Mutating a minibinder against an MmcQ/YjbR family protein

The surface our binder covers is a patch of strands and loops, with exposed aromatic and methionine side chains among charged ones. It belongs to an MmcQ/YjbR family DNA-binding protein from Gammaproteobacteria, and the binder is a helical miniprotein of 69 residues. All structures and effects on binding here are computed, and none is measured.

Target sequence: MEQFKEYLLEKPFSLIDYPFGKEVMVFKVKGKMFATIGTDRLSGHYAINLKCDPDEAAALRDIYHAVSAGYHMNKRHWNTVVIDDSIARSEIERMIDNSFDLVVLTLPKKILKDMDDSNHG

Starting binder: QPLPLFPFSSPERAALVRAIQRFKGLTFGELIEVVVAELKARGVTEEEIEDLLEAFANRTPEEEAADAQ

Structure prediction before any mutation:
């Protein structure tokens, strides 16, 4: 779990928030949630919620038992990934990268410009 | 920017904020189940509740400060 928390924090402009209390870490880029880490109620494992293209989200759920529709999140756009060692670390990192990129695409163009200036400066 | 589904001053958002504040001591799963049950009792649909939860997670620092008052 600590390696994924660190990986999420290493994303550009990543910040943690706790809007639902201490049990769920919400990772944001410029105020927009791109991931959460919490505990899966049924298994007791940590679980990561990640944004995903709807077609890829369905495919990942078919491929991986540990991937399911986001809990009380828009099921078309969010997956829950249970961290039970069944999915390779590099694959989870790829899912994190994709989630971050998708959320960045939803940011206003002014904010994207400011991010580019700060990141290159 | 897309318009919010529920304005910041909506009774539905206010109900969500009150439920989250009241039940923050529960586990996340328990909190969400209580919040969902309370909003459904007010006639808010599952899809609307999902939108409210995401908007709350994305609230600005100004909105967060207002919620704390």
């Amino acid at each position: 779990m600590e390696q994924f928390k660190e990986y999420l924090l290493e994303k550009p402009f990543s910040l943690i928030d706790y809007p639902f209390g201490k049990e769920v870490m919400v990772f944001k880029v410029k105020g927009k949630m791109f991931a959460t880490i919490g505990t899966d109620r049924l298994s007791g494992h940590y679980a990561i919620n990640l944004k995903c293209d709807p077609d890829e989200a369905a495919a990942l759920r078919d491929i991986y038992h540990a991937v399911s529709a986001g809990y009380h999140m828009n099921k078309r756009h969010w997956n829950t990934v249970v961290i039970d060692d069944s999915i390779a670390r590099s694959e989870i990192e790829r899912m994190i990268d994709n989630s971050f990129d998708l959320v960045v695409l939803t940011l206003p163009k002014k904010i994207l410009k400011d991010m580019d200036d700060s990141n290159h400066g | 920017q897309p318009l919010p589904l529920f304005p910041f001053s909506s009774p539905e958002r206010a109900a969500l904020v009150r439920a989250i504040q009241r039940f923050k001591g529960l586990t996340f799963g328990e909190l969400i189940e209580v919040v969902v049950a309370e909003l459904k009792a007010r006639g808010v649909t599952e899809e609307e509740i999902e939108d409210l939860l995401e908007a709350f997670a994305n609230r600005t620092p100004e909105e967060e400060a207002a919620d704390a008052q």

Each step is compared with the baseline, the best design up to that point. Residues are the binder's unless marked as the target's.

1. What happens with arginine in place of both Leu26 and Glu33, serine in place of Glu50 and lysine in place of Ala57? Leu26 grazes target Glu23, Glu33 hydrogen-bonds to target Tyr71, Glu50 forms a salt bridge with target Lys75, and Ala57 nestles against target Phe20 and Met33. The set is predicted to impair binding severely, leaving no reliable pose. Added positive charge may suit this lysine-bearing surface poorly.

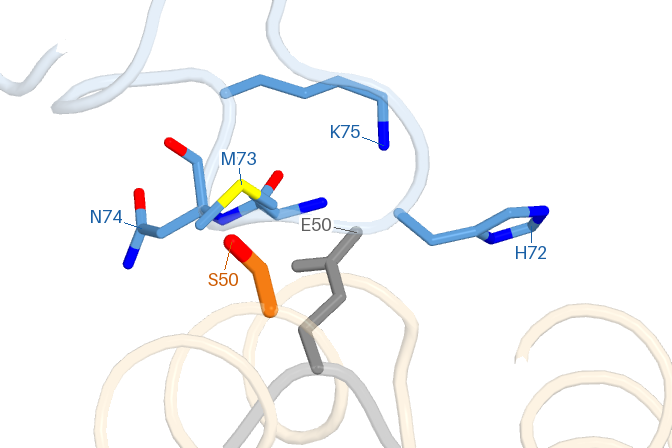
Serine in place of Glu50, overlaid on the baseline pose near target His72, Met73 and Lys75, with the old side chain gray, the new one orange and target residues blue. Throughout, dashed lines are the polar contacts of just the one model drawn; the text follows the consensus of the predictions, so the two can differ.

2. What about methionine in place of Gln1, lysine in place of Leu26 and arginine in place of Thr27? Gln1 has no steady contact, and the other two brush target Glu23. The predicted effect is neutral. Both new basic residues only skim the target, suggesting that this loop is peripheral.

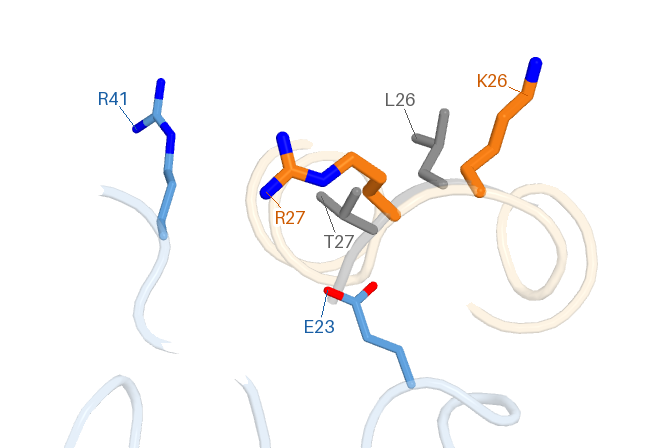
Lysine in place of Leu26 and arginine in place of Thr27, with target Glu23 and Arg41.

3. Does tyrosine in place of Phe28 matter? The old ring lies against target Phe20 and Val24, and its backbone hydrogen-bonds to target Glu23. The variant scores level with the baseline. Tyrosine keeps these contacts and reaches target Tyr71, so either ring seems to serve.

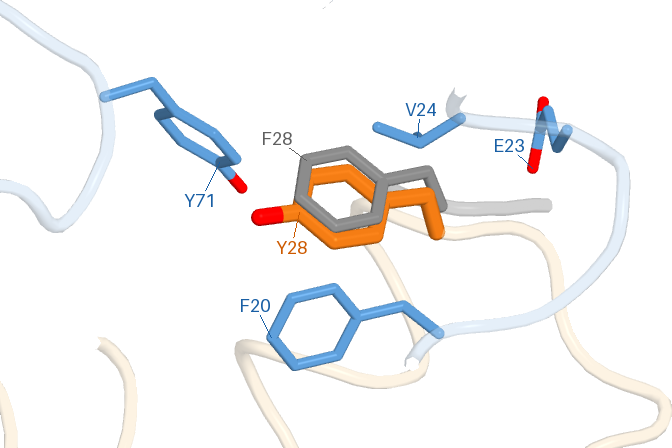
Tyrosine in place of Phe28, with target Phe20, Glu23, Val24 and Tyr71.

4. How do methionine in place of Ile32, asparagine in place of Glu33 and valine in place of Asn58 fare? Ile32 touches target Tyr71 and His72, Glu33 bonds to that tyrosine, and Asn58 hydrogen-bonds to the backbone of target Met33. They score far below the baseline, with no dependable placement. Valine cannot make asparagine's side-chain bond, which is one possible cause.

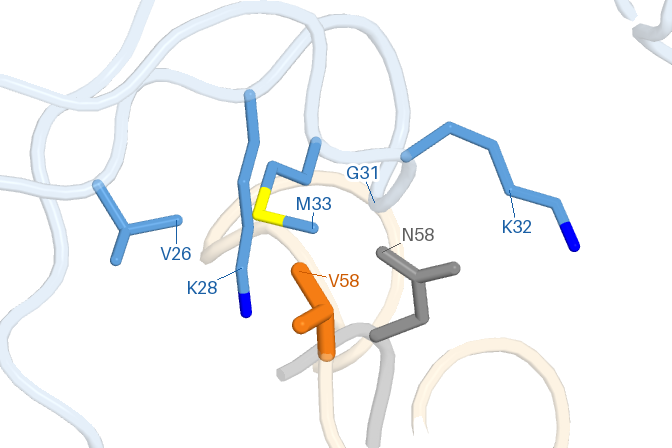
Valine in place of Asn58, overlaid on the baseline pose near target Lys28, Lys32 and Met33.

5. What comes of tryptophan in place of both Glu54 and Ala57? Glu54 lightly touches target Met33 and Trp78, while Ala57 sits against target Phe20 and Met33. Binding is predicted to weaken greatly, and the pose becomes uncertain. Two bulky rings probably crowd this face of the third helix.

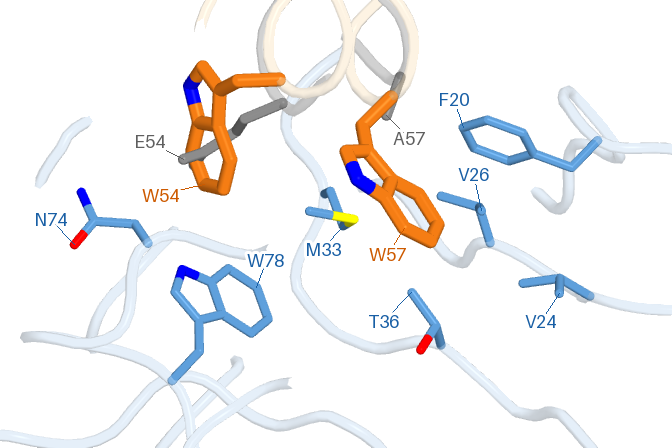
Tryptophan in place of Glu54 and Ala57, with target Phe20, Met33 and Trp78.

6. And leucine in place of Ile20, alanine in place of Leu26, isoleucine in place of Phe28 and arginine in place of Glu33? Ile20 and Phe28 flank target Phe20, Leu26 skims target Glu23, and Glu33 bonds to target Tyr71. The combination is predicted to be strongly deleterious, with no trustworthy complex. Losing the ring at 28 or placing arginine near target Arg41 could be responsible.

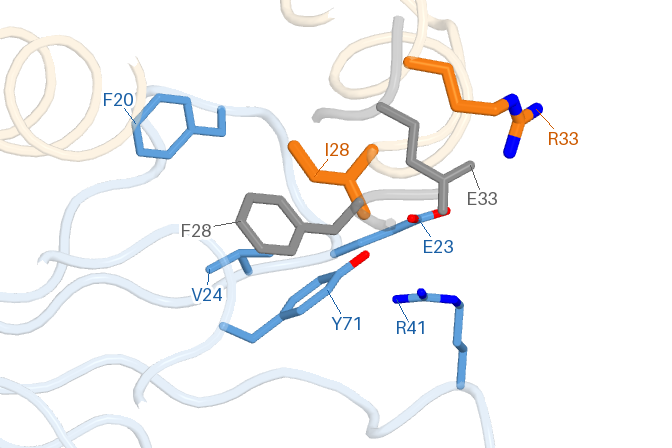
Isoleucine in place of Phe28 and arginine in place of Glu33, with target Phe20, Val24, Arg41 and Tyr71.

7. What do phenylalanine in place of Thr27 and isoleucine in place of Leu31 do? Thr27 grazes target Glu23, and Leu31 leans on target Phe20. The pair is predicted to weaken binding. The new ring meets target Thr39 and Arg41, but Ile31 hardly reaches target Phe20 and Asn58 slips off target Lys32, losses that may outweigh the gain.

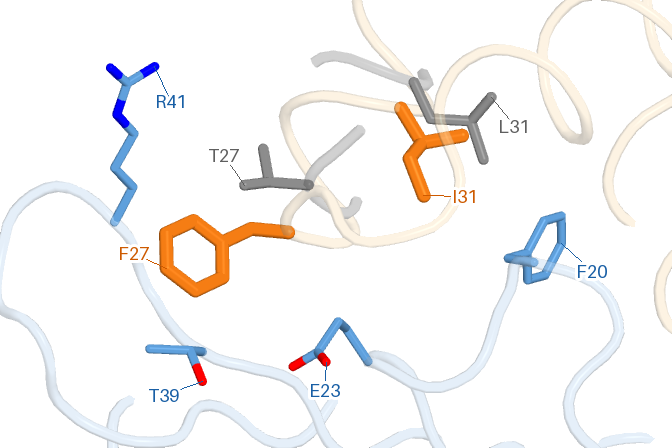
Phenylalanine in place of Thr27 and isoleucine in place of Leu31, with target Phe20, Thr39 and Arg41.

8. What follows from glutamate in place of Lys24 and tyrosine in place of Glu50? Lys24 touches target Phe20 and Gly21, and Glu50 lies along target His72 and Met73 while pairing with target Lys75. Predicted binding hardly moves. Glu24 loses contact and Tyr50 keeps only the packing, but new contacts, including a hydrogen bond from Asp51 to target Asn74, may compensate.

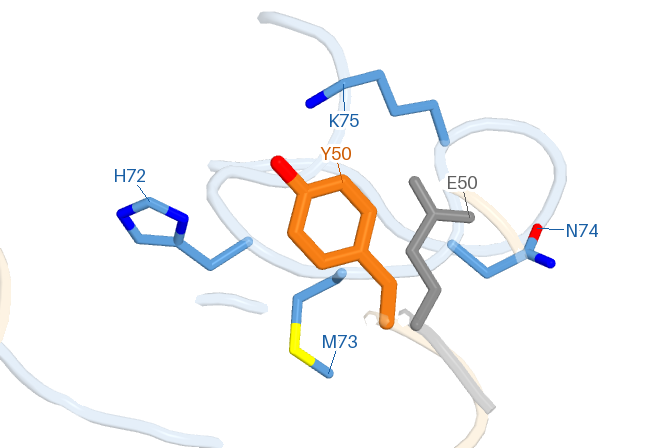
Tyrosine in place of Glu50, with target His72, Met73, Asn74 and Lys75.

9. How about histidine in place of Val36 and alanine in place of Glu50? Both old residues touch target His72, and Glu50 holds the salt bridge. The variant scores above the baseline and replaces it. Ala50 touches only target Met73, but His36 hydrogen-bonds to target His72 and Glu54 to target Trp78. These bonds plausibly help, and the salt bridge appears dispensable.

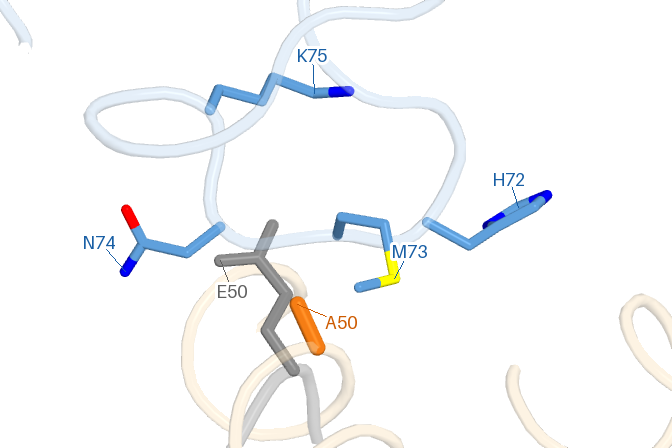
Alanine in place of Glu50, with target His72, Met73, Asn74 and Lys75.

10. What is the effect of alanine in place of Ile20 and arginine in place of Glu47? Ile20 rests on target Phe20, and Glu47 brushes target Asn74. A large loss of binding is predicted, and no clear pose emerges. Alanine may leave the target's ring poorly covered, though the charge reversal could also matter.

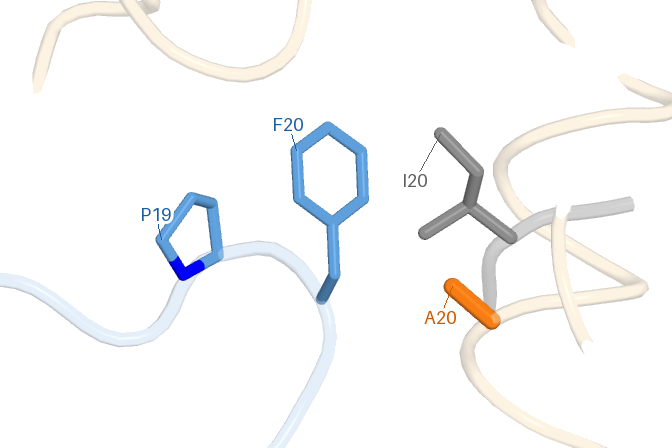
Alanine in place of Ile20, with target Pro19 and Phe20.

11. What does methionine in place of Ile32 do alone? Here Ile32 lies against target His72. The mutation is predicted to be beneficial and joins the baseline. Methionine keeps that contact, while Phe28 now reaches target Tyr71 and His72, perhaps because an unbranched neighbor lets it settle. The loss in step 4 therefore probably involves the other mutations.

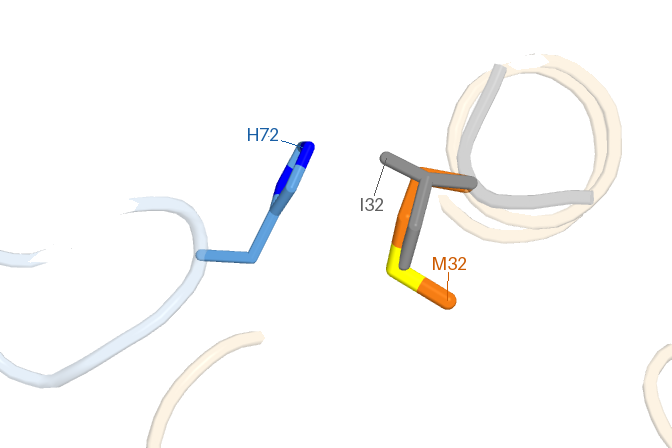
Methionine in place of Ile32, with target His72.

12. Where do methionine in place of Phe28, phenylalanine in place of His36, lysine in place of Glu54 and glutamine in place of Asn58 lead? Phe28 spans target Phe20 to His72, and the others hydrogen-bond to target His72, Trp78 and Met33, respectively. The design scores far below the baseline and cannot be placed reliably. Disturbing so many contacts together is probably too much.

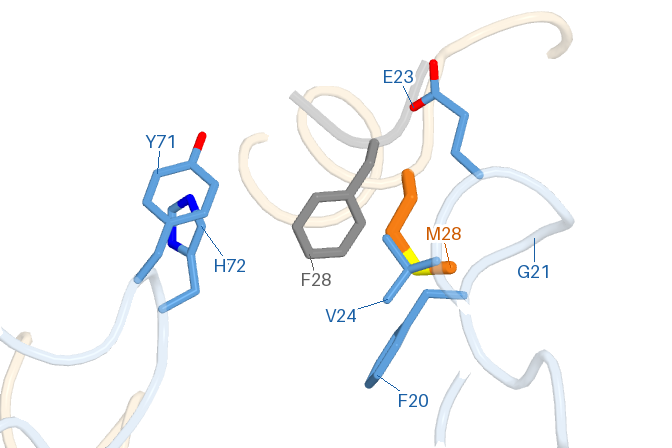
Methionine in place of Phe28, overlaid on the baseline pose near target Phe20, Val24, Tyr71 and His72.

13. What of tyrosine in place of both Phe28 and His36, aspartate in place of Gly29 and isoleucine in place of Val35? Phe28 and His36 both meet target His72, Gly29 grazes target Arg41, and Val35 has no steady contact. The set is predicted to improve binding, and all four are carried forward. Both tyrosines touch target His72, although position 36 loses its hydrogen bond. New bonds from Asp29 to target Tyr71 and Glu47 to target Asn74 may explain the gain.

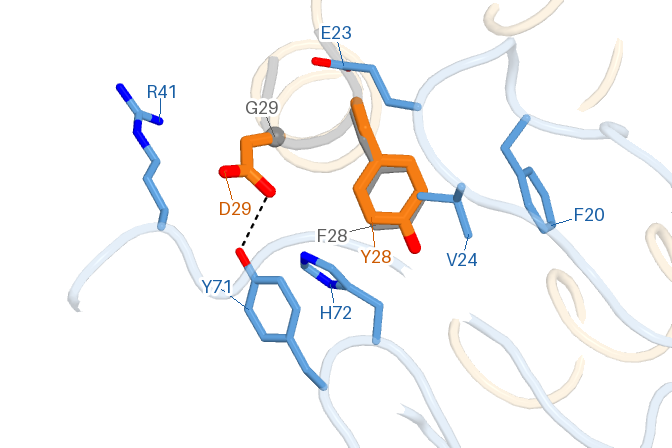
Tyrosine in place of Phe28 and aspartate in place of Gly29, with target Phe20, Arg41, Tyr71 and His72.

14. What happens with isoleucine in place of Asp29 and tryptophan in place of Leu53? Asp29 bonds to target Tyr71, and Leu53 touches target Phe20. Predicted binding falls sharply. Ile29 rests against target Arg41 without that bond. Trp53 adds target Met33, Thr36 and Met73, yet Ala57 leaves target Phe20, so the large ring may wedge the surfaces apart.

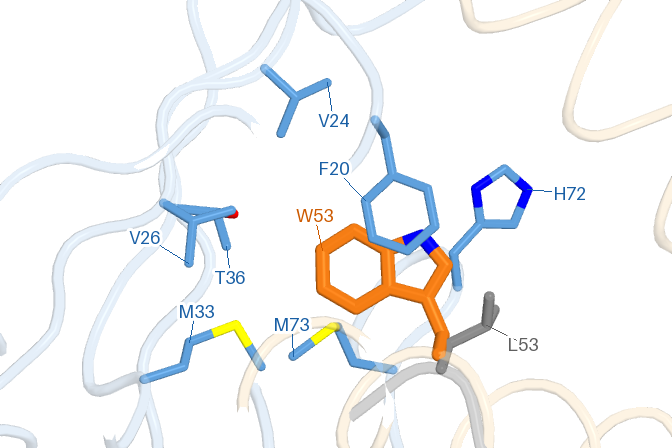
Tryptophan in place of Leu53, with target Phe20, Met33, Thr36 and Met73.

15. What about glutamate in place of Met32, which lies against target His72? This single mutation is predicted to impair binding severely. Glu32 gains a hydrogen bond to that histidine, but Asp29 loses its bond to target Tyr71. A partly buried charge close to another acid probably costs more than the new bond repays.

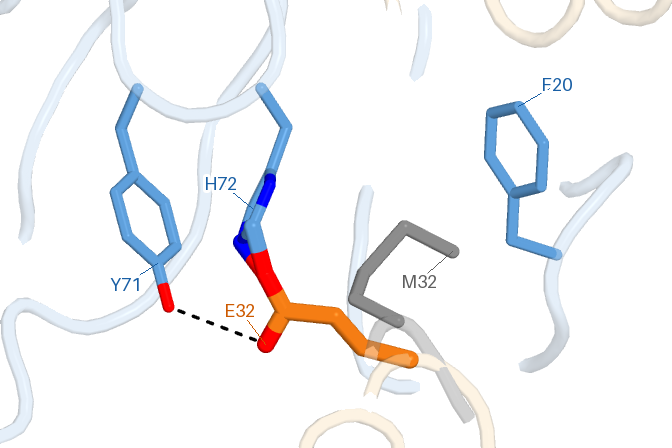
Glutamate in place of Met32, with target Phe20, Tyr71 and His72.

16. Do proline in place of Gln1, leucine in place of Ile20 and tyrosine in place of Phe56 change anything? Gln1 has no steady partner, Ile20 touches target Phe20, and Phe56 covers target Pro19 and Phe20. Together they are predicted to be neutral. Tyr56 keeps both contacts, and Leu20's lighter touch may be offset by a salt bridge from Arg59 to target Asp17.

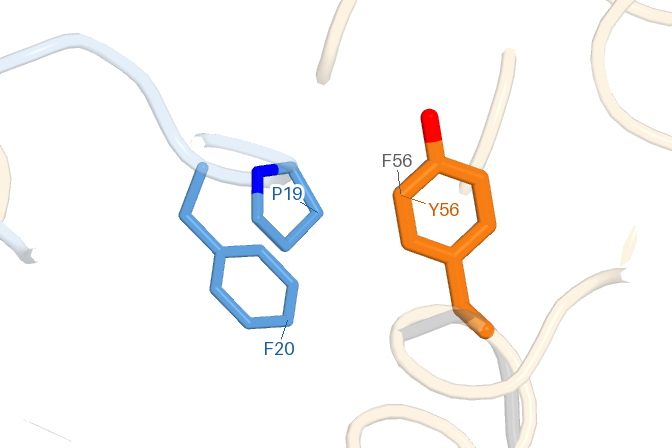
Tyrosine in place of Phe56, with target Pro19 and Phe20.

17. How do leucine in place of both Ile20 and Ala66, and glutamate in place of Ala50, fare? Ile20 meets target Phe20, Ala50 meets target Met73, and Ala66 has no steady contact. They are predicted to strengthen binding and become the baseline. Glu50 runs along target His72 through Lys75 and restores the salt bridge, Tyr36 bonds to target His72, and Arg59 pairs with target Asp17. Leu20 and Met32 both touch target Phe20. Glu50 is a plausible contributor, though it is not tested alone.

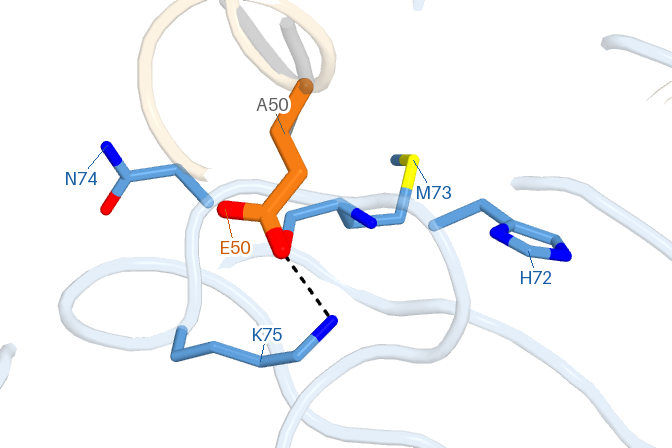
Glutamate in place of Ala50, with target His72, Met73, Asn74 and Lys75.

18. What comes of lysine in place of Met32, threonine in place of both Glu50 and Asn58, and tryptophan in place of Phe56? Met32 and Phe56 border target Phe20, Glu50 pairs with target Lys75, and Asn58 bonds to target Met33. The variant scores far below the baseline, its pose unresolved. Charge at 32 is again a suspect, among several.

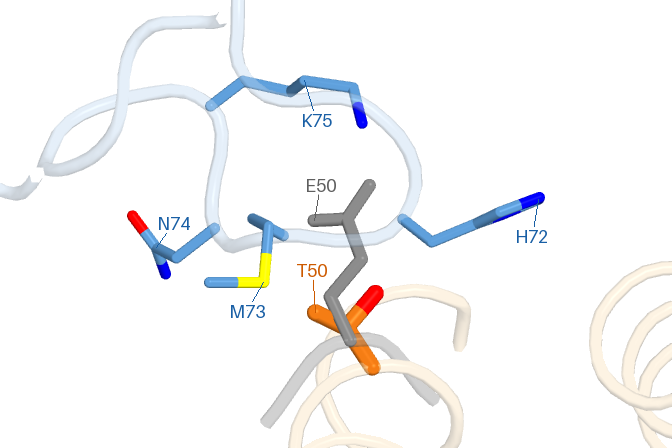
Threonine in place of Glu50, overlaid on the baseline pose near target His72, Met73 and Lys75.

19. And arginine in place of Glu50, with glutamine in place of Asn58? The old residues engage target Lys75 and the backbone of target Met33. The pair is predicted to be highly deleterious, with no credible docking. Arginine may repel the lysine, and glutamine may be too long for the backbone bond.

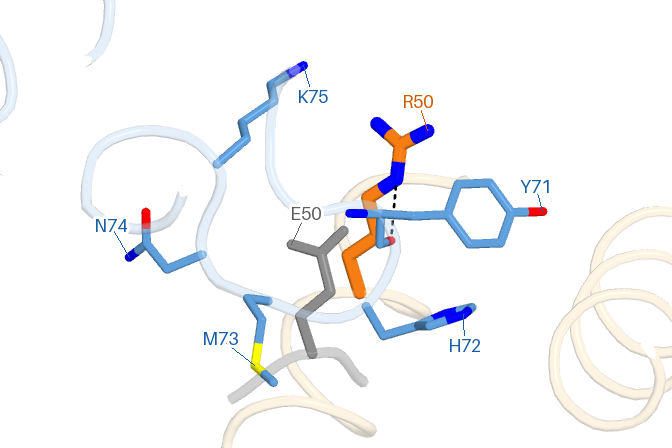
Arginine in place of Glu50, with target His72, Met73 and Lys75.

The best design comes from step 17. It scores far above the start, and its interface is predicted with confidence.

Final binder: QPLPLFPFSSPERAALVRALQRFKGLTYDELMEVIYAELKARGVTEEEIEDLLEAFANRTPEEEALDAQ

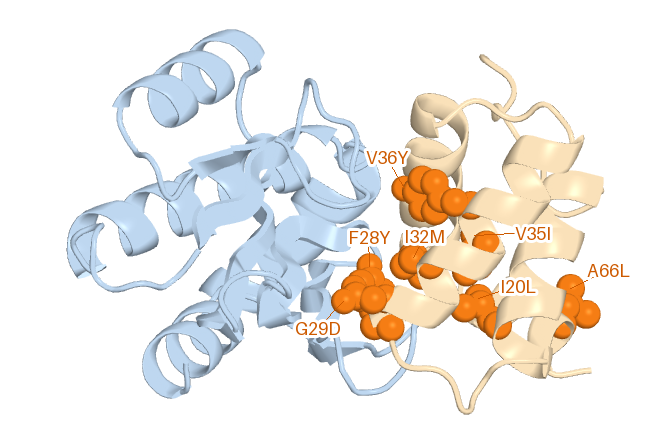
The final complex, with the target pale blue, the binder pale orange and side chains that differ from the start as orange spheres.

So what does this target want? The predictions favor a nonpolar cradle for target Phe20, built from leucine or isoleucine at 20, aromatic rings at 28 and 56, Met32, Leu53 and a small Ala57. Around target Tyr71 and His72, they favor Asp29 and a hydrogen-bonding ring at 36. Acids line the rim, with Glu33 at target Arg41, Glu54 at target Trp78 and Glu50 at target Lys75, although position 50 also tolerates alanine or tyrosine. Asn58 seems worth keeping for its bond to the target backbone, since every variant lacking it scores far lower, always alongside other mutations.

The clearest thing to avoid is charge at 32, where glutamate alone is predicted to be very damaging. With less certainty, because they come in combinations, the predictions also disfavor tryptophan at 53, 54 or 57, alanine at 20, losing the ring at 28, and positive charge at 33 or 50.